# Designing a minibinder against TsaE

The target is the tRNA threonylcarbamoyladenosine biosynthesis protein TsaE from an unclassified Lysobacter.

Target sequence: MDKFLPNPEATDAFAESLARTQQSPALIWLKGDLGAGKSAFSRAYLRTLGVTGAIKSPTYTLVELYALPDGRQAAHLDLYRLAGPDDVEFLGLPDRASLHIALIEWPEQGAIALGAPDLQIELSMQGEGRDARLTAMNPAAQAWLLRAESALAAL

Starting binder sequence: MKSLEERLLEEALREYELIKQGSENIIKRGDIKQLVRLFRRVKKRALKKPSLRLVIDDLFIEFLKAAEDDEEAQKEIIKIYERYKKLLNQ

Structure prediction before any mutation:
């Protein structure tokens, strides 16, 4: 699925539609160059899930964890500084059963060690906006994209 | 342009910082069992990987500090480290 996001508000709205329509625990790969909107997407996603405090970029810490209202957690990862998938075992992640969502920036650096993604989202700058290429990696993720697209079209 | 020794040292420092950050993330949520498991992974990797051998002694000290309030975790971390030393010297 290819989508054009004309401005930052459109990126936020799309992230919100995905977060609100998520029905099961998920792993999202966020691909794209620096400045492509991965962190903005992630912040909007986390805020929609009920994160109210500061949302810090995980560029330095590699992992940021947020408590969610339902008692589960959201993880925001930046793997840019990993040398490969073997480094993932050292990140100190909680048990995957406790995670509602993992938002993974720079997944090509080793995210496969965390398992197959449900969604892959590639963001690229296009003028003042962004192109988003979304790939559902399983049937549940494909249904998720359809729900999110329907919710976004109502805006 | 980089010598083999420089590359080994750079890898060691990168791995040290990565593992130290992982231990801090675990301690923030109070998960002492995962702290011990992480050090066990470090030990297993250091038996295979020369870069980790350069920093495992420093990591051992960091993990003992991270477990300062849990005597059982400290004992487990010490056991893992002593096992590492025995296996490395075989």
């Amino acid at each position: 699925m290819d989508k054009f996001l004309p401005n930052p508000e459109a990126t936020d709205a799309f992230a919100e539609s995905l977060a609100r329509t998520q029905q099961s625990p998920a792993l999202i790969w966020l691909k794209g160059d620096l400045g492509a909107g991965k962190s903005a997407f992630s912040r909007a996603y986390l805020r929609t899930l009920g994160v109210t405090g500061a949302i810090k970029s995980p560029t330095y810490t590699l992992v940021e964890l947020y408590a969610l209202p339902d008692g589960r957690q959201a993880a925001h990862l930046d793997l840019y500084r990993l040398a490969g998938p073997d480094d993932v075992e050292f990140l100190g992640l909680p048990d995957r059963a406790s995670l509602h969502i993992a938002l993974i920036e720079w997944p090509e650096q080793g995210a496969i060690a965390l398992g197959a993604p449900d969604l892959q989202i590639e963001l690229s700058m296009q003028g003042e906006g962004r192109d988003a290429r979304l790939t559902a990696m399983n049937p549940a993720a494909q249904a998720w994209l359809l729900r999110a697209e329907s919710a976004l079209a109502a805006l | 342009m980089k010598s083999l020794e420089e590359r080994l040292l750079e890898e060691a420092l990168r791995e040290y910082e990565l593992i130290k950050q992982g231990s801090e993330n675990i301690i923030k949520r109070g998960d002492i069992k995962q702290l011990v498991r992480l050090f066990r992974r470090v030990k297993k990797r250091a038996l295979k990987k020369p870069s980790l051998r350069l920093v495992i002694d420093d990591l051992f000290i960091e993990f003992l500090k991270a477990a300062e309030d849990d005597e059982e975790a400290q004992k487990e971390i010490i056991k893992i480290y002593e096992r590492y030393k025995k296996l490395l010297n075989q």

All structures and binding outcomes here are computed predictions, and none has been checked by experiment.

## The loop at target residues 92–94 and the helix before it

The first variant combines R29W and V42A, and it is predicted to bind far worse than the starting design, which serves as the baseline. Binder Arg29, in helix 1, hydrogen-bonds to the backbone of the target's Gly92 and Leu93 and lies against Leu65 and Pro94. Binder Val42, in helix 2, touches the target's Phe90. Tryptophan lacks arginine's flexible reach, and alanine offers less surface to an aromatic ring. The variant cannot be placed reliably on the target, and either change could be responsible.

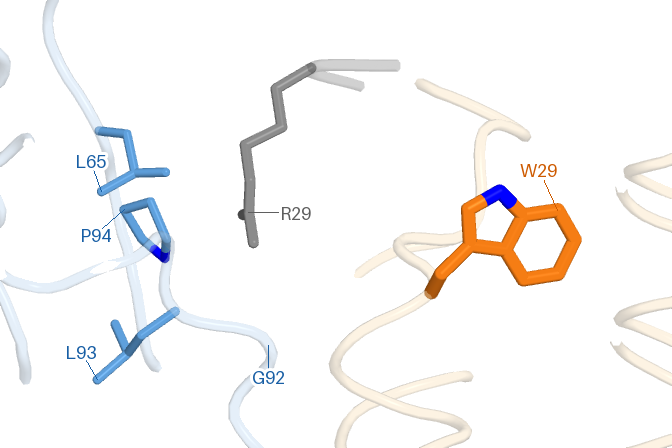
R29W beside target Leu65, Gly92, Leu93 and Pro94, overlaid on the baseline pose, with the old side chain in gray, the new one in orange and target residues in blue. In every panel, a dashed line is a polar contact in that particular model; a bond that most other predictions lack is treated as absent in the text.

Pairing R29M with K75R also leaves the design far behind in the prediction, with no dependable binding mode. Methionine is long and flexible, but it cannot donate hydrogen bonds to the target loop. Binder Lys75, in helix 4, has no lasting contact with the target and its replacement keeps the charge, so suspicion falls mainly on the loss of Arg29.

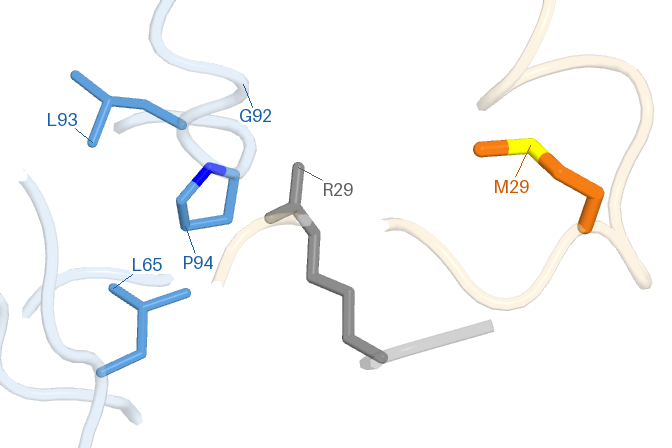
R29M overlaid on the baseline pose, near target Leu65, Gly92, Leu93 and Pro94.

Together, Q21E, V42F, R45K and L52G are predicted to weaken binding greatly. In the baseline, binder Gln21 rests against the target's Thr61, while binder Val42 contacts Phe90 and Leu52 grazes it. Binder Arg45, in helix 2, touches Asp86 and Phe90, hydrogen-bonds to the Asp86 backbone and forms a salt bridge with Glu89. Lysine keeps the charge but not the flat guanidinium group that can serve several partners at once. Phenylalanine may crowd position 42, and glycine may loosen helix 3. The variant's position is too uncertain to separate these effects.

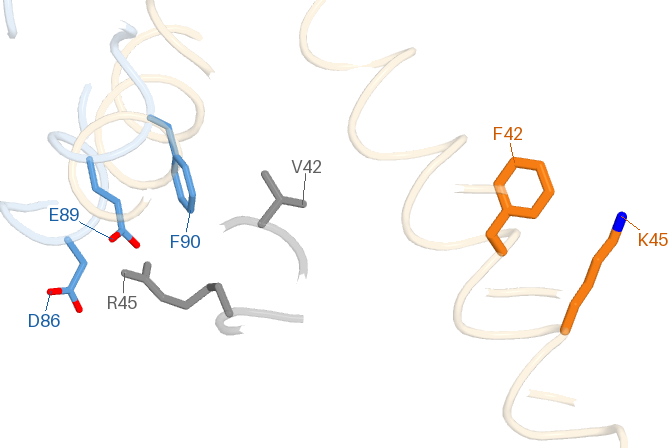
R45K and V42F overlaid on the baseline pose, with target Asp86, Glu89 and Phe90.

Q34G alone leaves predicted binding essentially unchanged. Binder Gln34, in helix 2, hydrogen-bonds to the target's Asp95, whereas glycine makes no persistent contact. That bond appears dispensable, perhaps because water can satisfy the same polar groups. The change is not kept.

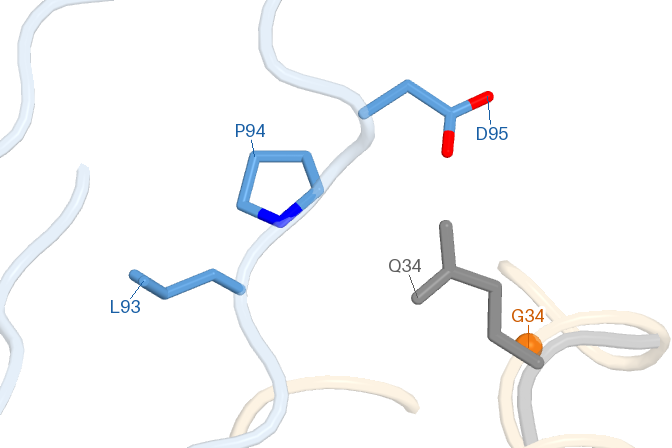
Q34G beside target Leu93, Pro94 and Asp95.

With R29W as its only change, the binder comes out far behind in the prediction and has no well-defined place on the target. Losing Val42 is therefore not needed to explain the first variant's result. The likely lesson is that this loop's backbone carbonyls need well-placed hydrogen-bond donors, and a bulky ring with a single NH is a poor substitute for arginine.

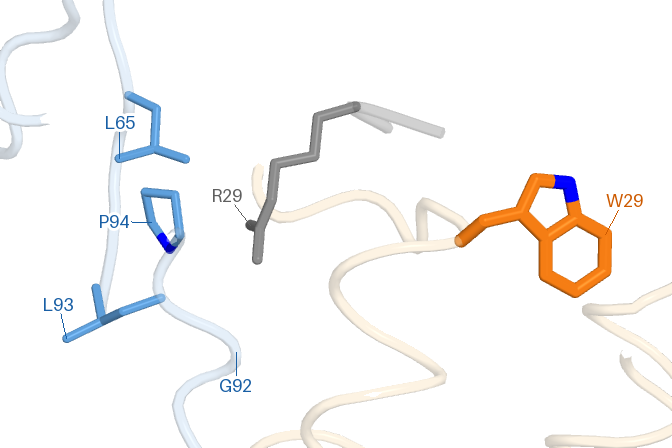
R29W overlaid on the baseline pose, facing target Leu65, Gly92, Leu93 and Pro94.

A variant carrying R14N, I26V, R29M and R45F is predicted to bind much worse. In the baseline, binder Arg14 touches the target's Ala83 and pairs with Asp87, and binder Ile26 covers Gly92. The changes shorten both side chains and remove the hydrogen-bonding groups of Arg29 and Arg45. No reliable complex emerges. Stripping positive charge from a binder that faces an acidic helix is a plausible cause, though no single change can be blamed.

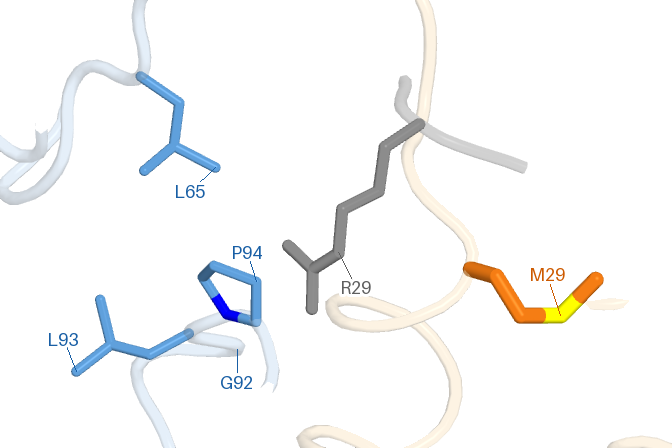
R29M overlaid on the baseline pose, next to target Leu65, Gly92, Leu93 and Pro94.

## Binder helix 1 and the surface around target Phe90

I19V is predicted to strengthen binding, and this variant becomes the baseline. Binder Ile19 lies against the target's Phe90, and Val19 does the same. Valine keeps the branched, nonpolar character with one carbon fewer, so it may let the ring settle more comfortably. The contact itself is retained and does not explain the gain.

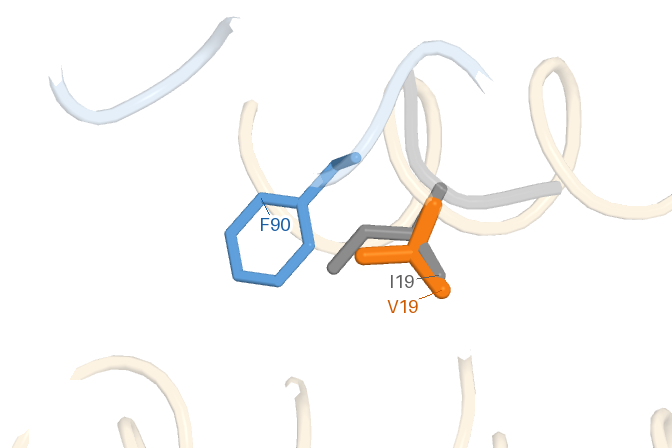
I19V against target Phe90.

The pair R7I and E24R falls far behind the new baseline in the prediction, and its placement on the target is unresolved. Neither binder Arg7 nor Glu24, both in helix 1, holds a consistent contact with the target, so the contacts offer no explanation. An effect on the helix or on the binder's charge distribution is possible.

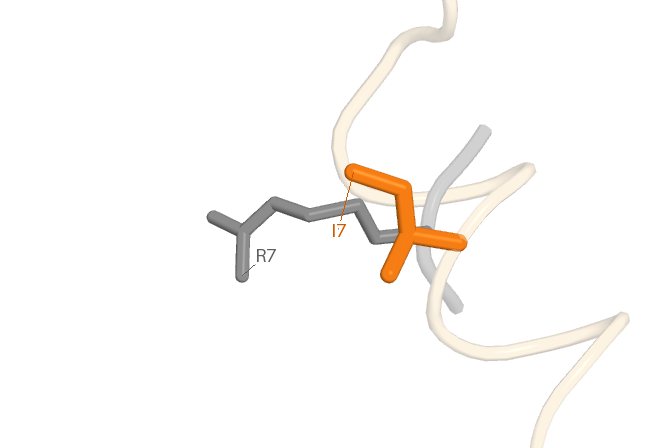
R7I overlaid on the baseline pose, with no target residue close enough to draw.

Predicted binding weakens sharply with L18M, R37Q, R41E and V42F. In the baseline, binder Leu18 nestles against the target's Asp87 and Phe90, and binder Arg37 forms a salt bridge with Asp95. Binder Arg41 lies along Glu89 and hydrogen-bonds to its backbone. Glutamine at 37 gives up the charge pairing, glutamate at 41 would set one acid beside another, and the other changes reshape the surface that meets Phe90. Any of these could contribute, since the variant finds no convincing position.

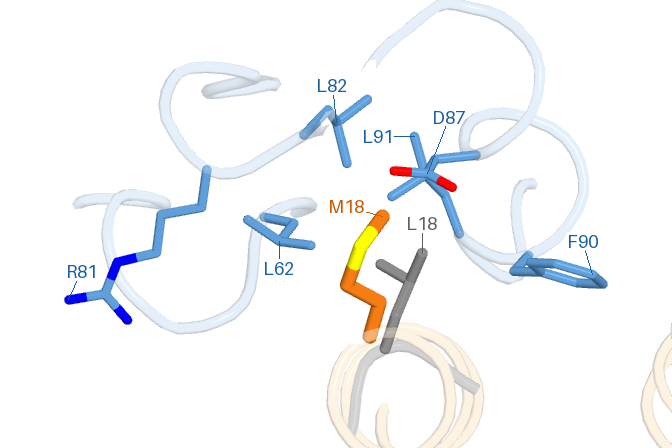
L18M overlaid on the baseline pose, among target Leu62, Arg81, Leu82, Asp87, Phe90 and Leu91.

## Target Thr61 and the adjoining strand

The combination N25R, S51A, D57E and D58P comes out ahead in the prediction, and all four changes enter the baseline. Binder Asn25, which bonded to the backbone of the target's Leu91 in the starting design, bonds to that of Thr61 going into this trial. Arg25 is long enough to reach both backbones, and it also lies against Val63 and Leu65 in the target's strand. Arginine suits such a site because its stem can cover nonpolar surface while its tip donates hydrogen bonds.

The other three changes sit in binder helix 3 and make no regular target contact before or after. N25R is thus the likeliest source of the gain, although it is not tested alone. The interface also shifts: binder Arg41 now touches Phe90, while Gln21 leaves Thr61, Arg29 leaves Leu65 and Val42 leaves Phe90. Binder Asp31 ends up near the target's like-charged Asp95.

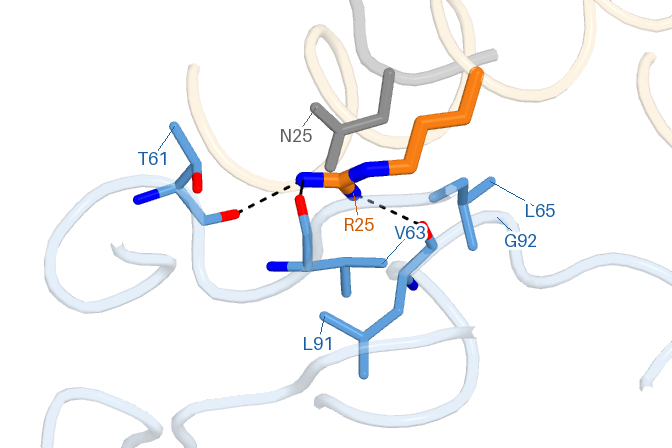
N25R with target Thr61, Val63, Leu65, Leu91 and Gly92.

Introducing L18Q, R25K, R29F and Q34N gives a design predicted to bind far worse, with no trustworthy arrangement on the target. Glutamine at 18 puts a polar group where leucine met Phe90. Lysine at 25 is less suited than arginine to spanning the backbones of Thr61 and Leu91, and phenylalanine at 29 has no donor for Gly92 or Leu93. Asparagine shortens binder Gln34, which in this baseline bonds to the Leu93 backbone. The result fits the other replacements of Arg29, but the blame may be shared.

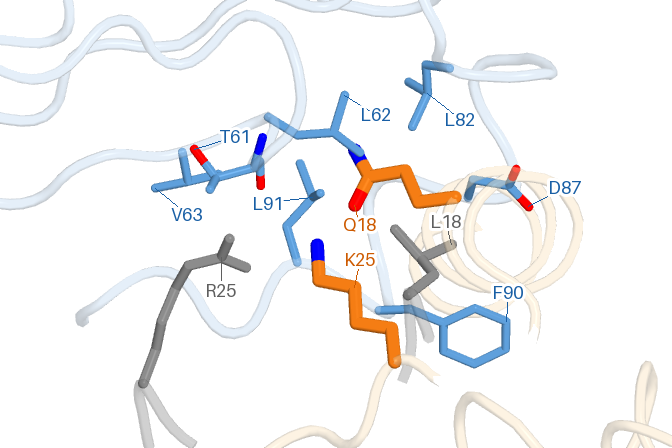
R25K and L18Q overlaid on the baseline pose, with target Thr61, Leu62, Val63, Leu82, Asp87, Phe90 and Leu91.

## The binder's core and the target's acidic helix

On its own, F63L is predicted to weaken binding greatly. Binder position 63, in helix 3, has no sustained target contact as either residue. Elsewhere, binder Arg41 trades its backbone hydrogen bond to the target's Glu89 for a salt bridge, Val42 regains Phe90, and binder Glu15 is no longer close to the like-charged Asp87. These shifts do not account for so large a loss. The phenylalanine may support the binder's fold and so help position the helices that meet the target.

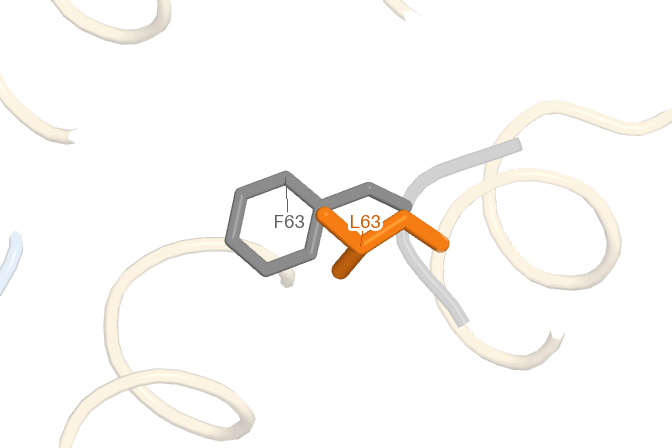
F63L, with the baseline binder overlaid on the variant's pose and no target residue close enough to draw.

With E15F and D69K, the binder is predicted to bind better, and both changes are carried forward. Binder Glu15, in helix 1, sits close to the target's Asp87, an unfavorable meeting of negative charges. Phe15 removes that charge and lies against Phe90 instead. Binder position 69 is in a loop and stays out of contact, so E15F is the more likely contributor, though an effect of D69K cannot be excluded. Binder Val42 also returns to Phe90, while Leu52 loses touch with it and Arg14 gives up its salt bridge to Asp87.

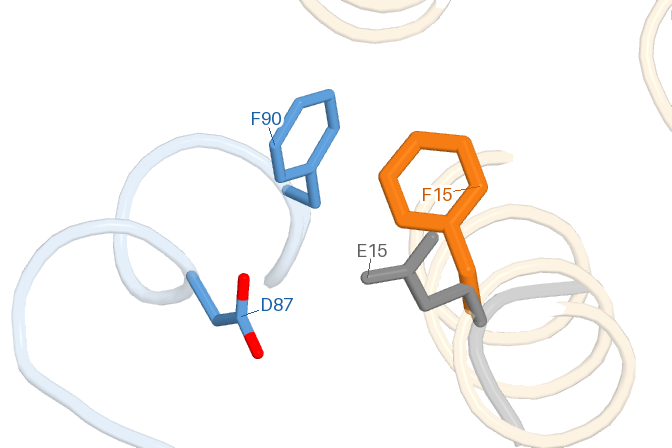
E15F beside target Asp87 and Phe90.

Combining F15Y with R25V puts the design far behind in the prediction and leaves its binding mode uncertain. Tyrosine adds a hydroxyl to the ring that meets the target's Phe90. Valine is too short and nonpolar to replace the bonds from binder Arg25 to the Thr61 and Leu91 backbones, and it may not reach Val63. That seems the larger disruption, but the two changes are not separated.

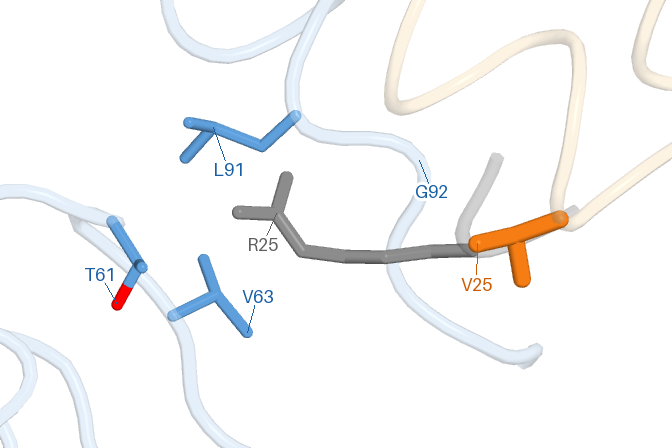
R25V overlaid on the baseline pose, near target Thr61, Val63, Leu91 and Gly92.

M1G with K44R comes out level with the baseline in the prediction, and neither is adopted. The binder's first residue stays clear of the target in both forms. In helix 2, binder Lys44 has no stable contact, and Arg44 only brushes the target's Glu89, apparently too lightly to matter.

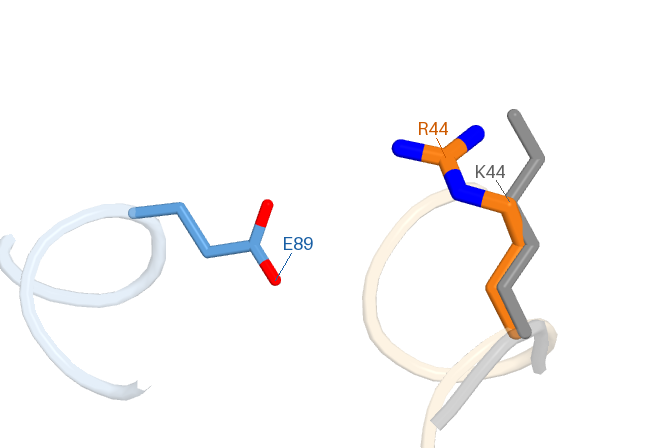
K44R near target Glu89.

## What the target asks of a binder

The best design carries E15F, I19V, N25R, S51A, D57E, D58P and D69K. It is predicted to bind far better than the starting design, and its interface is modelled with confidence.

Final binder sequence: MKSLEERLLEEALRFYELVKQGSERIIKRGDIKQLVRLFRRVKKRALKKPALRLVIEPLFIEFLKAAEKDEEAQKEIIKIYERYKKLLNQ

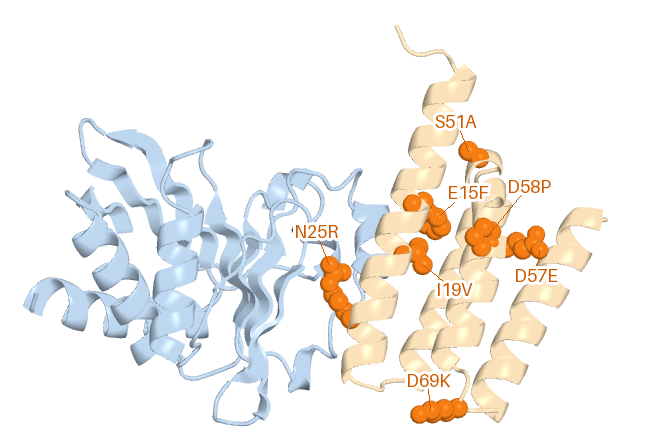
The whole final complex, with the target in pale blue, the binder in pale orange and side chains that differ from the start as orange spheres.

The predictions favor a nonpolar cradle for the target's Phe90, built from binder Phe15, Leu18, Val19, Leu38 and Val42. Valine does better than isoleucine at 19, and position 15 appears better served by a nonpolar ring than by an acid next to Asp87.

Around that cradle, the predictions favor arginines that reach the target's backbone. Binder Arg25 bonds to Thr61 and Leu91 while covering Val63. Arg29 bonds to Gly92 and Leu93, with Ile26 also resting on Gly92. Arg41 and Arg45 bond to Glu89 and Asp86 respectively and flank Phe90, and Arg45 adds salt bridges to Asp87 and Glu89. The evidence is most direct for Arg29, since the other three are varied only alongside further changes.

The predictions argue against nonpolar or aromatic replacements for Arg29 and, less directly, against trimming the other interface arginines or placing acids opposite the target's acidic helix. Binder positions 34 and 44 look more tolerant, but lack of contact is no guarantee of freedom: the predictions favor keeping binder Phe63, even though it lies outside the interface.